The target is a bacterial protein of the carboxymuconolactone decarboxylase family. Its binding site combines helical surfaces with neighbouring loops, and the binder is a nanobody of 123 residues. Every structure and outcome here is computed, and none has been tested by experiment.

The target sequence is MTPDELLEHGIRTRREVLGIDLPPPAAGTEAFFNAYADSVLRWCWGEVWNRPGLDRRSRSVATLAILVTLGKQEELRLHVQAALRNGLSAEEIREVVLHSTVYAGVPAGGSAFQTVLATLKDLGELSKEAS

The nanobody starts as QVQLVESGGGLVQAGGSLRLSCAASGSIIDGARMGWYRQAPGKERELVAAIRVNGRPKYADSVKGRFTISRDNAKNTVYLQMNSLKPEDTAVYYCNFRQWVLIGGKAHPEDYWGKGTPVTVSS

Co-folded model of the target and the binder:
Amino acid sequence: MTPDELLEHGIRTRREVLGIDLPPPAAGTEAFFNAYADSVLRWCWGEVWNRPGLDRRSRSVATLAILVTLGKQEELRLHVQAALRNGLSAEEIREVVLHSTVYAGVPAGGSAFQTVLATLKDLGELSKEAS
Amino acid sequence: QVQLVESGGGLVQAGGSLRLSCAASGSIIDGARMGWYRQAPGKERELVAAIRVNGRPKYADSVKGRFTISRDNAKNTVYLQMNSLKPEDTAVYYCNFRQWVLIGGKAHPEDYWGKGTPVTVSS
């Protein structure tokens, strides 16, 4: 697969996994981010997410756990949304955070729990249980 | 910017049917939570139906079995098929688009609303 074919494959895969079009970088910053953005599209989306050895649902579980552990709250919001799309329930996402807390510690787990709760609430995934 | 344009509202007799459409532009709807809400005079806006981010529909109890939400991703459009309409279904119906996006490393909630389409069900 050529680099351009891999880039196009990455764009399609990102759309399938995330279900969104990501906005372009801020005007005037495109050249700064070109190598980074293209590398992410080729490697993350074009290669790793398309490997047959692990399904997308399981890749979402692993991604959530890593983001909890690293304290990447902004990326965690996006990947809670993606996990729902890839077949996880709100309850299963809660369990991933709880499991991650055992190994990442209570402060990381607590912060992640707040982010997950807010994201699920905004997406209407907690409507019956929230007042 | 996401823009939502509702259509298909109007006057209908009780027992009749209407199909509402919501055409979106500025973003694909594939992974968004797309919803229909309604607001009758003097009442709060309430959820009628939504397509969740996982693609599965949910409905308010008052409309289950009578209303069907669907989407056509190729047309970037969400529909609400309303059957067996009752006078209490009279309201302005609003389309809603909701998702999270990452812009410059920061998460932004997107929450966009259409201008609404009025539905009147006469007895």

Numbering runs sequentially along each chain and follows no antibody scheme. Each round alters the parent sequence, meaning the best design so far, and substitutions are carried forward only if they improve on it.

What does Gly31Tyr, in CDR1, do to affinity for the target? It is predicted to lower it sharply. Gly31 forms a backbone-to-backbone hydrogen bond with target Gly19, whereas the tyrosine variant finds no reliable binding position. Such a close approach of two main chains probably leaves little room for a ring.

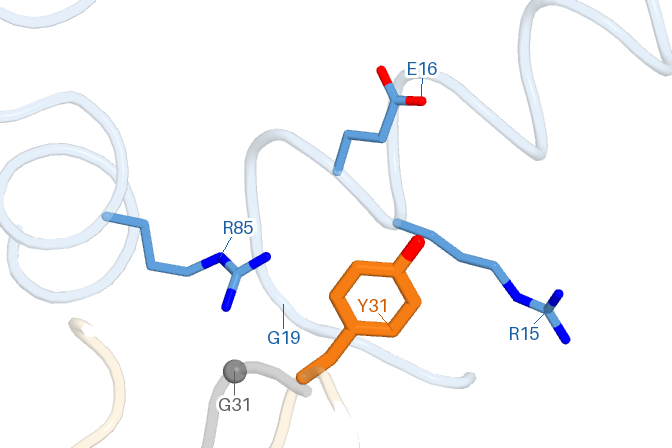
Gly31Tyr is shown near target Arg15, Glu16, Gly19 and Arg85, with the old side chain gray, the new one orange and target residues blue, as in all close-ups. Only one of the repeated predictions is pictured each time, with dashes for its possible hydrogen bonds; the text counts only contacts that most of the models share.

Would Lys58Val in CDR2, together with Leu102Met in CDR3, make binding worse or better? Better, by prediction, and both enter the parent sequence. Valine gives up the lysine's hydrogen bond to the backbone of target Gly124, while methionine rests against target Glu74, Glu75 and Leu78 just as leucine does. Binder Arg33 and Ile103 also lose packing against target Leu123 and Pro23, respectively. These contacts do not explain the gain, and neither substitution can be credited alone.

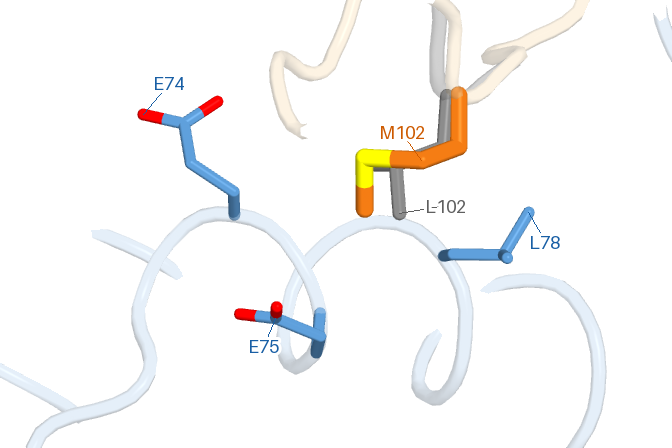
Leu102Met is shown beside target Glu74, Glu75 and Leu78.

How does Ala32Asn, in CDR1, compare with the parent sequence? It probably underperforms it. Alanine has no lasting contact, and asparagine adds hydrogen bonds to target Arg85 and the Gly19 backbone. However, the nanobody shifts: its Ile29 gains packing, but Ile28 leaves target Arg15 and Asp21, and Gly31 loses its backbone bond. The new bonds apparently cost more than they return.

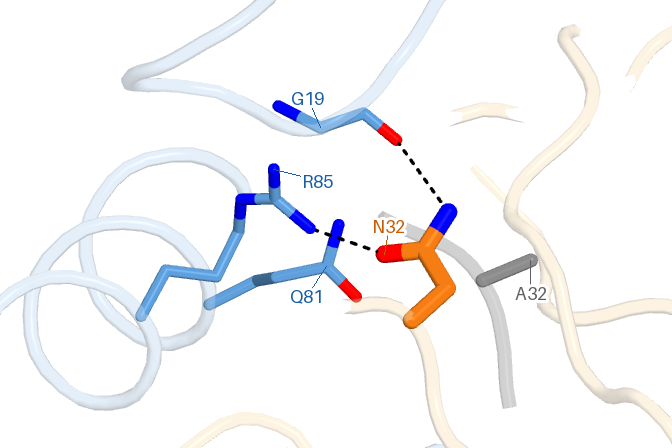
Ala32Asn is shown with target Gly19, Gln81 and Arg85.

Is it true that Arg52Tyr, in CDR2, would impair recognition of the target? True, and the predicted damage is large. Arg52 forms a salt bridge with target Glu125, which neutral tyrosine cannot reproduce. The variant has no dependable docking, suggesting that this charge pair helps position the nanobody.

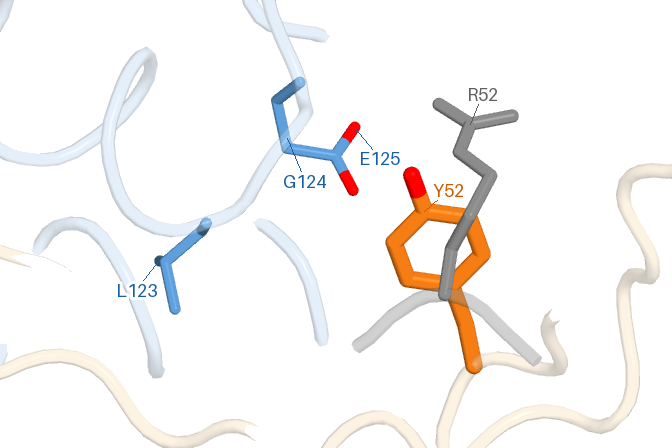
Arg52Tyr is laid onto the parent's pose near target Leu123, Gly124 and Glu125.

What happens to affinity with Lys106Tyr, in CDR3? The computed affinity falls. Lysine only grazes target Glu74, while tyrosine packs against it. A positive charge may suit this acidic neighbour better than the extra contact does.

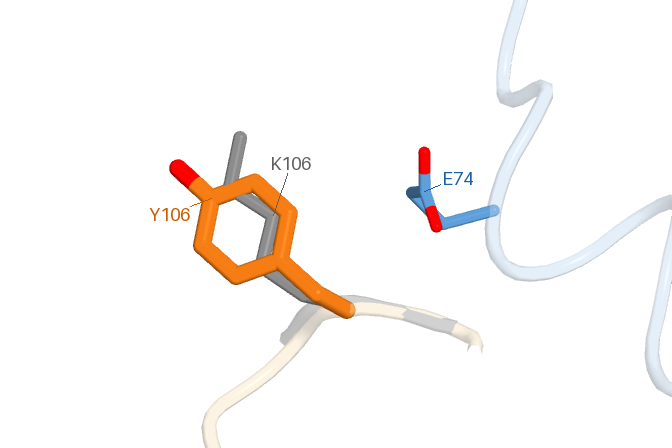
Lys106Tyr is shown beside target Glu74.

Would the CDR3 pair Trp100Arg and Glu110Val weaken or strengthen binding? It is expected to weaken it greatly, and no convincing complex emerges. Trp100 lies against target Arg77, Thr119, Asp122 and Leu123, and a backbone hydrogen bond links it to Gln81. Binder Glu110 has no stable contact. Losing the broad indole ring is the likelier cause, though the pair does not isolate it.

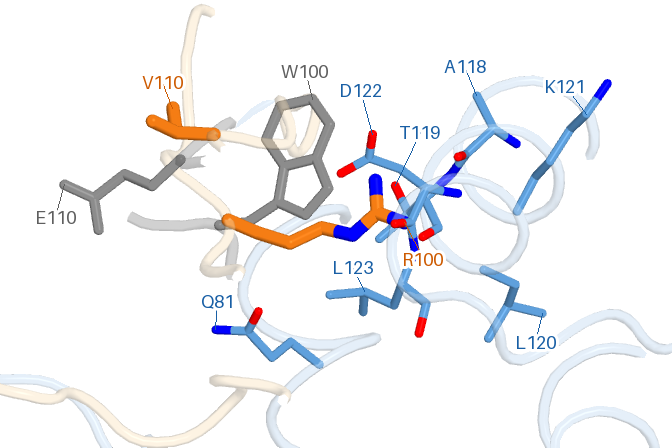
Trp100Arg and Glu110Val are laid onto the parent's pose near target Gln81 and the stretch from Ala118 to Leu123.

How does a variant with Gly31Asn in CDR1 and Asn54Lys in CDR2 measure up? It is predicted to fall far short of the parent sequence, with no settled placement on the target. Asparagine may crowd the backbone bond to target Gly19, as tyrosine seems to. Binder Asn54 only brushes target Leu84 and Arg85, but lysine there could repel the arginine. Either substitution could be responsible.

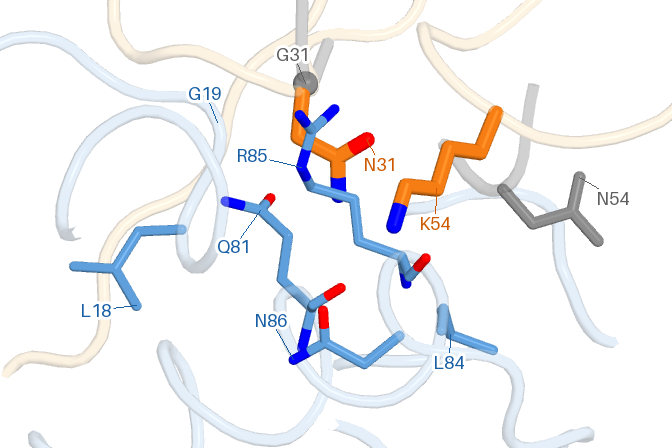
Gly31Asn and Asn54Lys are laid onto the parent's pose near target Leu18, Gly19, Gln81, Leu84, Arg85 and Asn86.

Would Ala107Leu, in CDR3, harm recognition? Yes, severely, according to the prediction. Ala107 sits against target Glu74 and Arg77, with a backbone hydrogen bond to Glu74. With leucine the binding position becomes uncertain, probably because a space that fits a methyl group cannot take a larger branch.

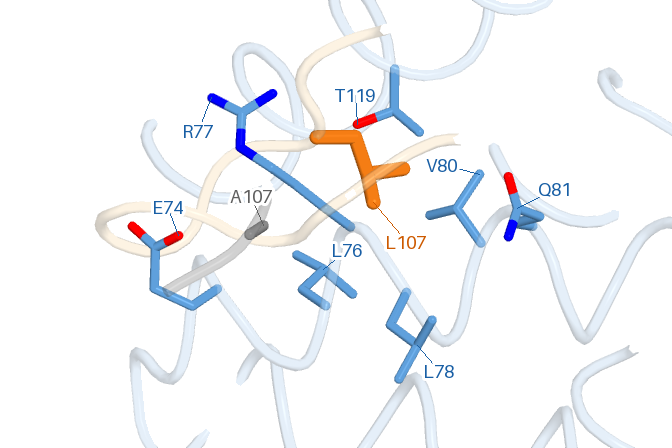
Ala107Leu is laid onto the parent's pose near target Glu74, Arg77, Leu78, Gln81 and Thr119.

What effect does Met102Arg, in CDR3, have on affinity? It lowers the modelled affinity steeply, leaving no credible docking. Arginine might seem a natural partner for target Glu74 and Glu75, but methionine packs against both and against Leu78. Since leucine also fits, this spot appears to favor a nonpolar chain despite the acids nearby.

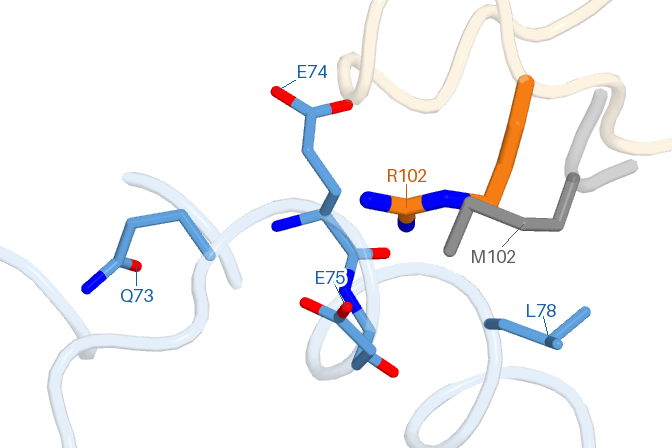
Met102Arg is laid onto the parent's pose near target Gln73, Glu74, Glu75 and Leu78.

Is binding better or worse with Arg33Trp in CDR1 and Arg52Lys in CDR2? Much worse, as computed. Lysine keeps the salt bridge to target Glu125, and tryptophan trades the arginine's faint contact with target Leu123 and Gly124 for packing on Ala130. Elsewhere, binder Ile28 loses target Asp21, and binder Arg98 loses its hydrogen bond to the Asp122 backbone. Those losses may contribute, but the two substitutions cannot be judged separately.

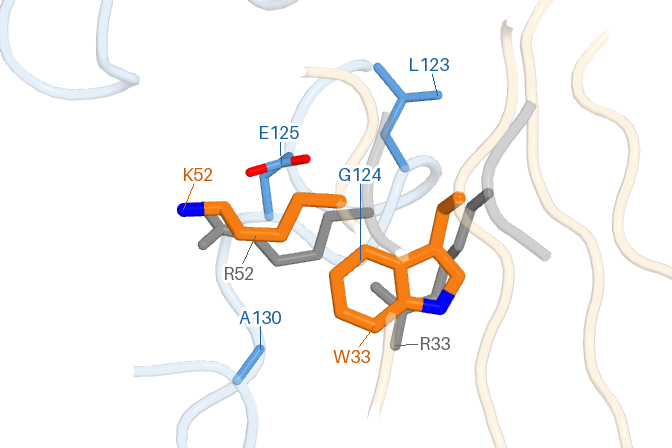
Arg33Trp and Arg52Lys are shown with target Leu123, Gly124, Glu125 and Ala130.

How do Val53Thr in CDR2 and Gly105Val in CDR3 fare against the parent sequence? They probably underperform it by a wide margin, and the complex is poorly defined. Threonine puts a hydroxyl where valine packs on target Leu84, while the new valine adds bulk where glycine skims target Glu74. Either a polarity mismatch or a strained loop could account for this.

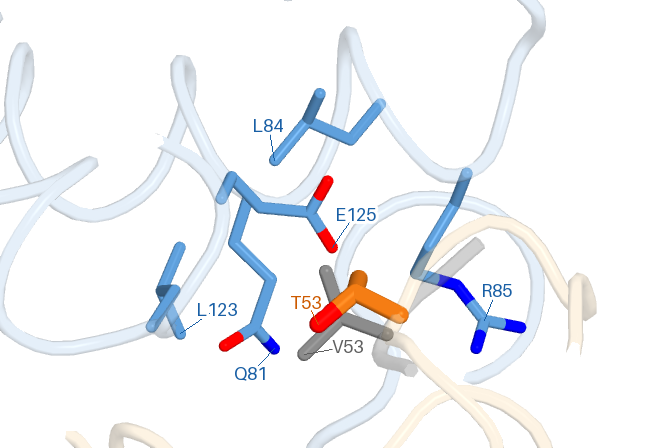
Val53Thr is shown with target Gln81, Leu84, Arg85, Leu123 and Glu125.

Is it fair to say that Val101Leu, in CDR3, impairs recognition? It is, and the predicted loss is large. Valine makes only glancing contact with target Ile20, and the leucine variant does not dock reliably. That light contact offers no clear explanation, though leucine's forked end may fit poorly.

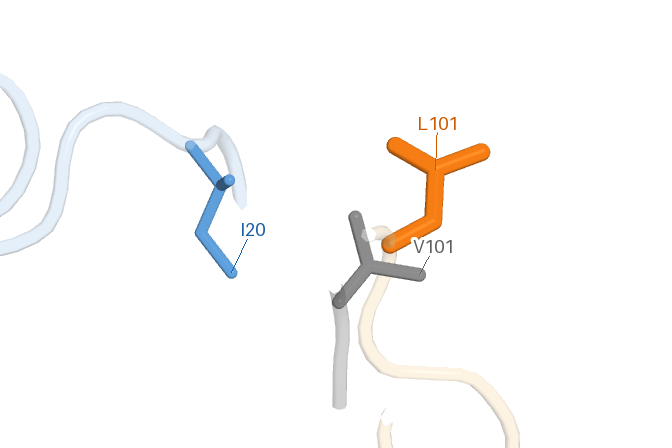
Val101Leu is shown beside target Ile20.

What does Asp30Arg, in CDR1, do to affinity? It is expected to reduce it. The backbone hydrogen bond to target Arg85 survives, but binder Ile28 loses target Arg15 and Asp21, and binder Arg98 loses its bond to Asp122. Reversing the charge near two target arginines may unsettle the fit.

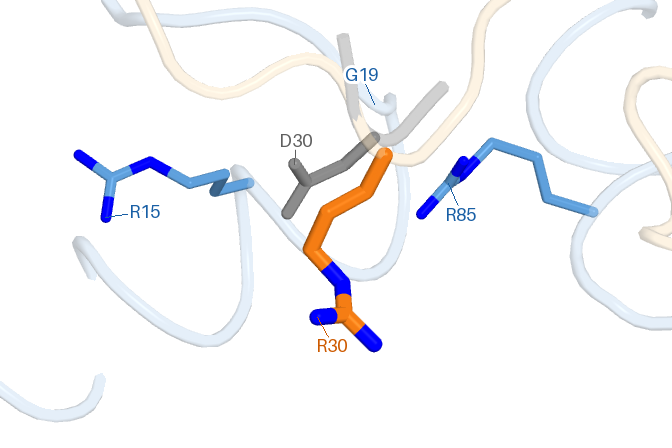
Asp30Arg is shown with target Arg15, Gly19 and Arg85.

Would Gln99His and Trp100His, both in CDR3, help or hurt binding? They are predicted to hurt it badly, with no trustworthy complex. Gln99 lightly touches target Gly19, Ile20, Gln81 and Leu123. At position 100, histidine is smaller and more polar than tryptophan and probably cannot span target Arg77, Thr119, Asp122 and Leu123, although the substitution at 99 may share the blame.

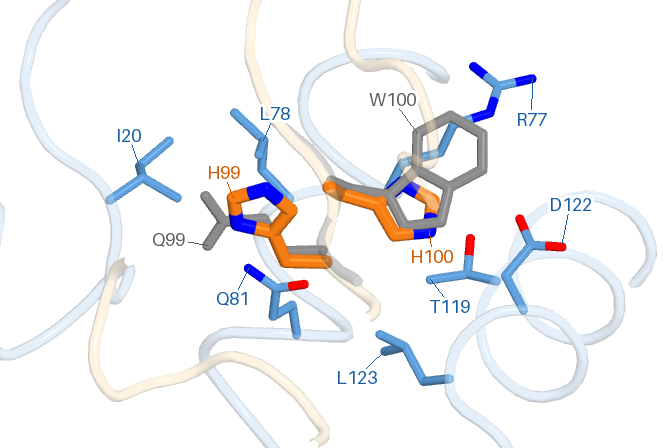
Gln99His and Trp100His are shown with target Ile20, Arg77, Leu78, Gln81, Thr119, Asp122 and Leu123.

Where does Arg98Thr, in CDR3, stand relative to the parent sequence? Far below it, by prediction. Arginine hydrogen-bonds to the backbone of target Asp122, and the threonine variant has no well-defined position. Threonine presumably lacks the reach and charge that this acidic region favors.

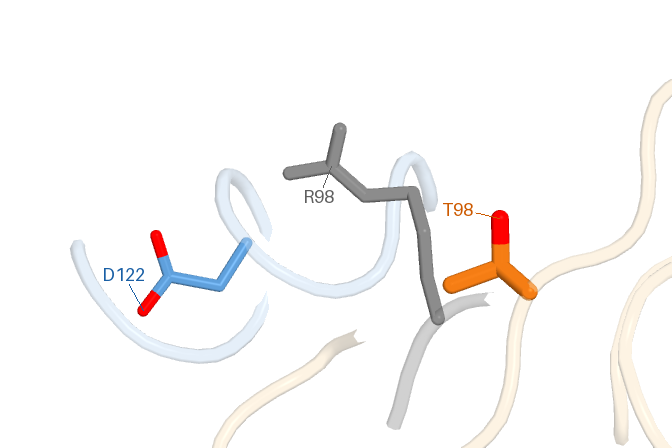
Arg98Thr is shown near target Asp122.

Is it true that Val101Met, in CDR3, would impair recognition? Not true; recognition is predicted to improve, and Met101 joins the parent sequence. Methionine packs on target Ile20, which valine only grazes, and binder Val58 gains contact with target Ala130. Given the result with leucine, a long, flexible, unbranched chain seems to matter more than added bulk.

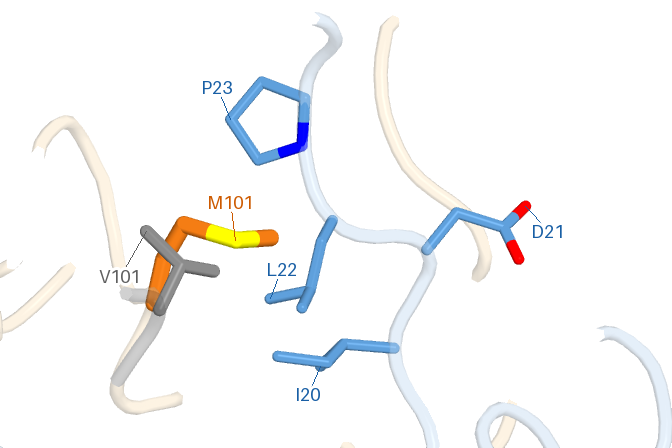
Val101Met is shown with target Ile20, Asp21, Leu22 and Pro23.

How does affinity respond to Ala32Asn in CDR1 combined with Gln99Arg in CDR3? The computed affinity drops heavily, and docking becomes unreliable. Ala32 makes no lasting contact, and Gln99 lies lightly against target Gly19, Ile20, Gln81 and Leu123. Asn32 alone is unfavorable in an earlier parent, and a long, charged arginine may add crowding.

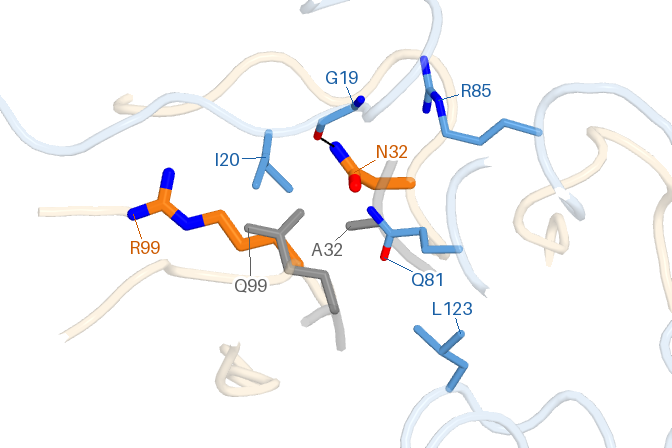
Ala32Asn and Gln99Arg are shown with target Gly19, Ile20, Gln81, Arg85 and Leu123.

Would Arg52Leu and Val53Ile, both in CDR2, make binding worse or better? Far worse, as modelled, with no secure placement. Leucine cannot form the salt bridge to target Glu125, echoing the tyrosine result. Isoleucine may also overfill the space where valine now meets target Gln81, Leu84 and Leu123, but its own effect is unknown.

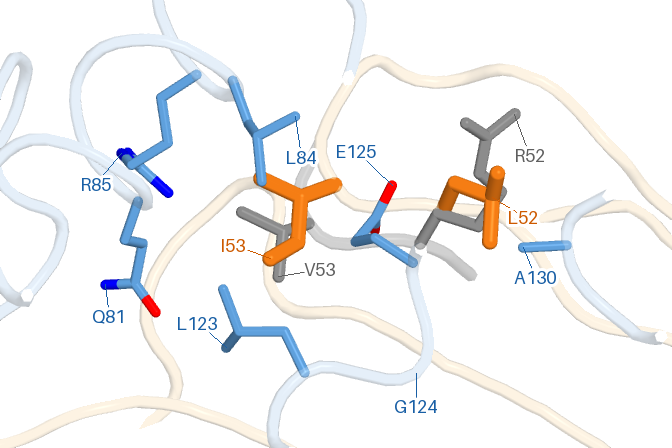
Arg52Leu and Val53Ile are shown with target Gln81, Leu84, Arg85, Leu123, Gly124, Glu125 and Ala130.

The best design overall carries Lys58Val, Val101Met and Leu102Met, and its sequence is QVQLVESGGGLVQAGGSLRLSCAASGSIIDGARMGWYRQAPGKERELVAAIRVNGRPVYADSVKGRFTISRDNAKNTVYLQMNSLKPEDTAVYYCNFRQWMMIGGKAHPEDYWGKGTPVTVSS

It is predicted to bind far better than the start, with a confidently modelled interface. In this complex, target Glu129 forms salt bridges with binder Arg33 and Arg98 and also meets framework residues Tyr37 and Leu47. One possible liability is framework Arg71, which lies close to the like charge of target Arg85.

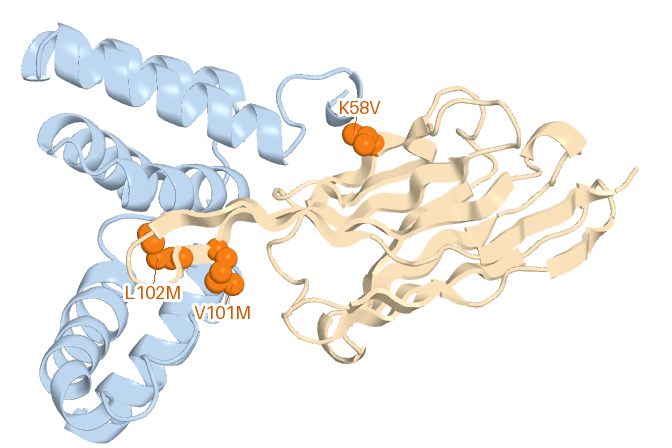
The whole final complex is shown with the target pale blue, the binder pale orange and the side chains that differ from the start as orange spheres.

For this target, the predictions favor a CDR3 with broad, largely nonpolar packing: tryptophan at 100 across target Arg77, Thr119, Asp122 and Leu123, methionine at 101 against Ile20, and a nonpolar chain at 102 against Glu74, Glu75 and Leu78. On the binder, they also favor Ile28 against target Arg15, Ile20 and Asp21, Val53 against Leu84, and arginines at 33, 52 and 98 facing Glu125 and Glu129. Binder positions 31 and 107, both held by backbone hydrogen bonds, do best with glycine and alanine. The changes to avoid are bulk at those tight spots, leucine at 101, arginine at 30 or 102, loss of positive charge at 52, 98 or 106, and new hydrogen bonds that displace an existing fit.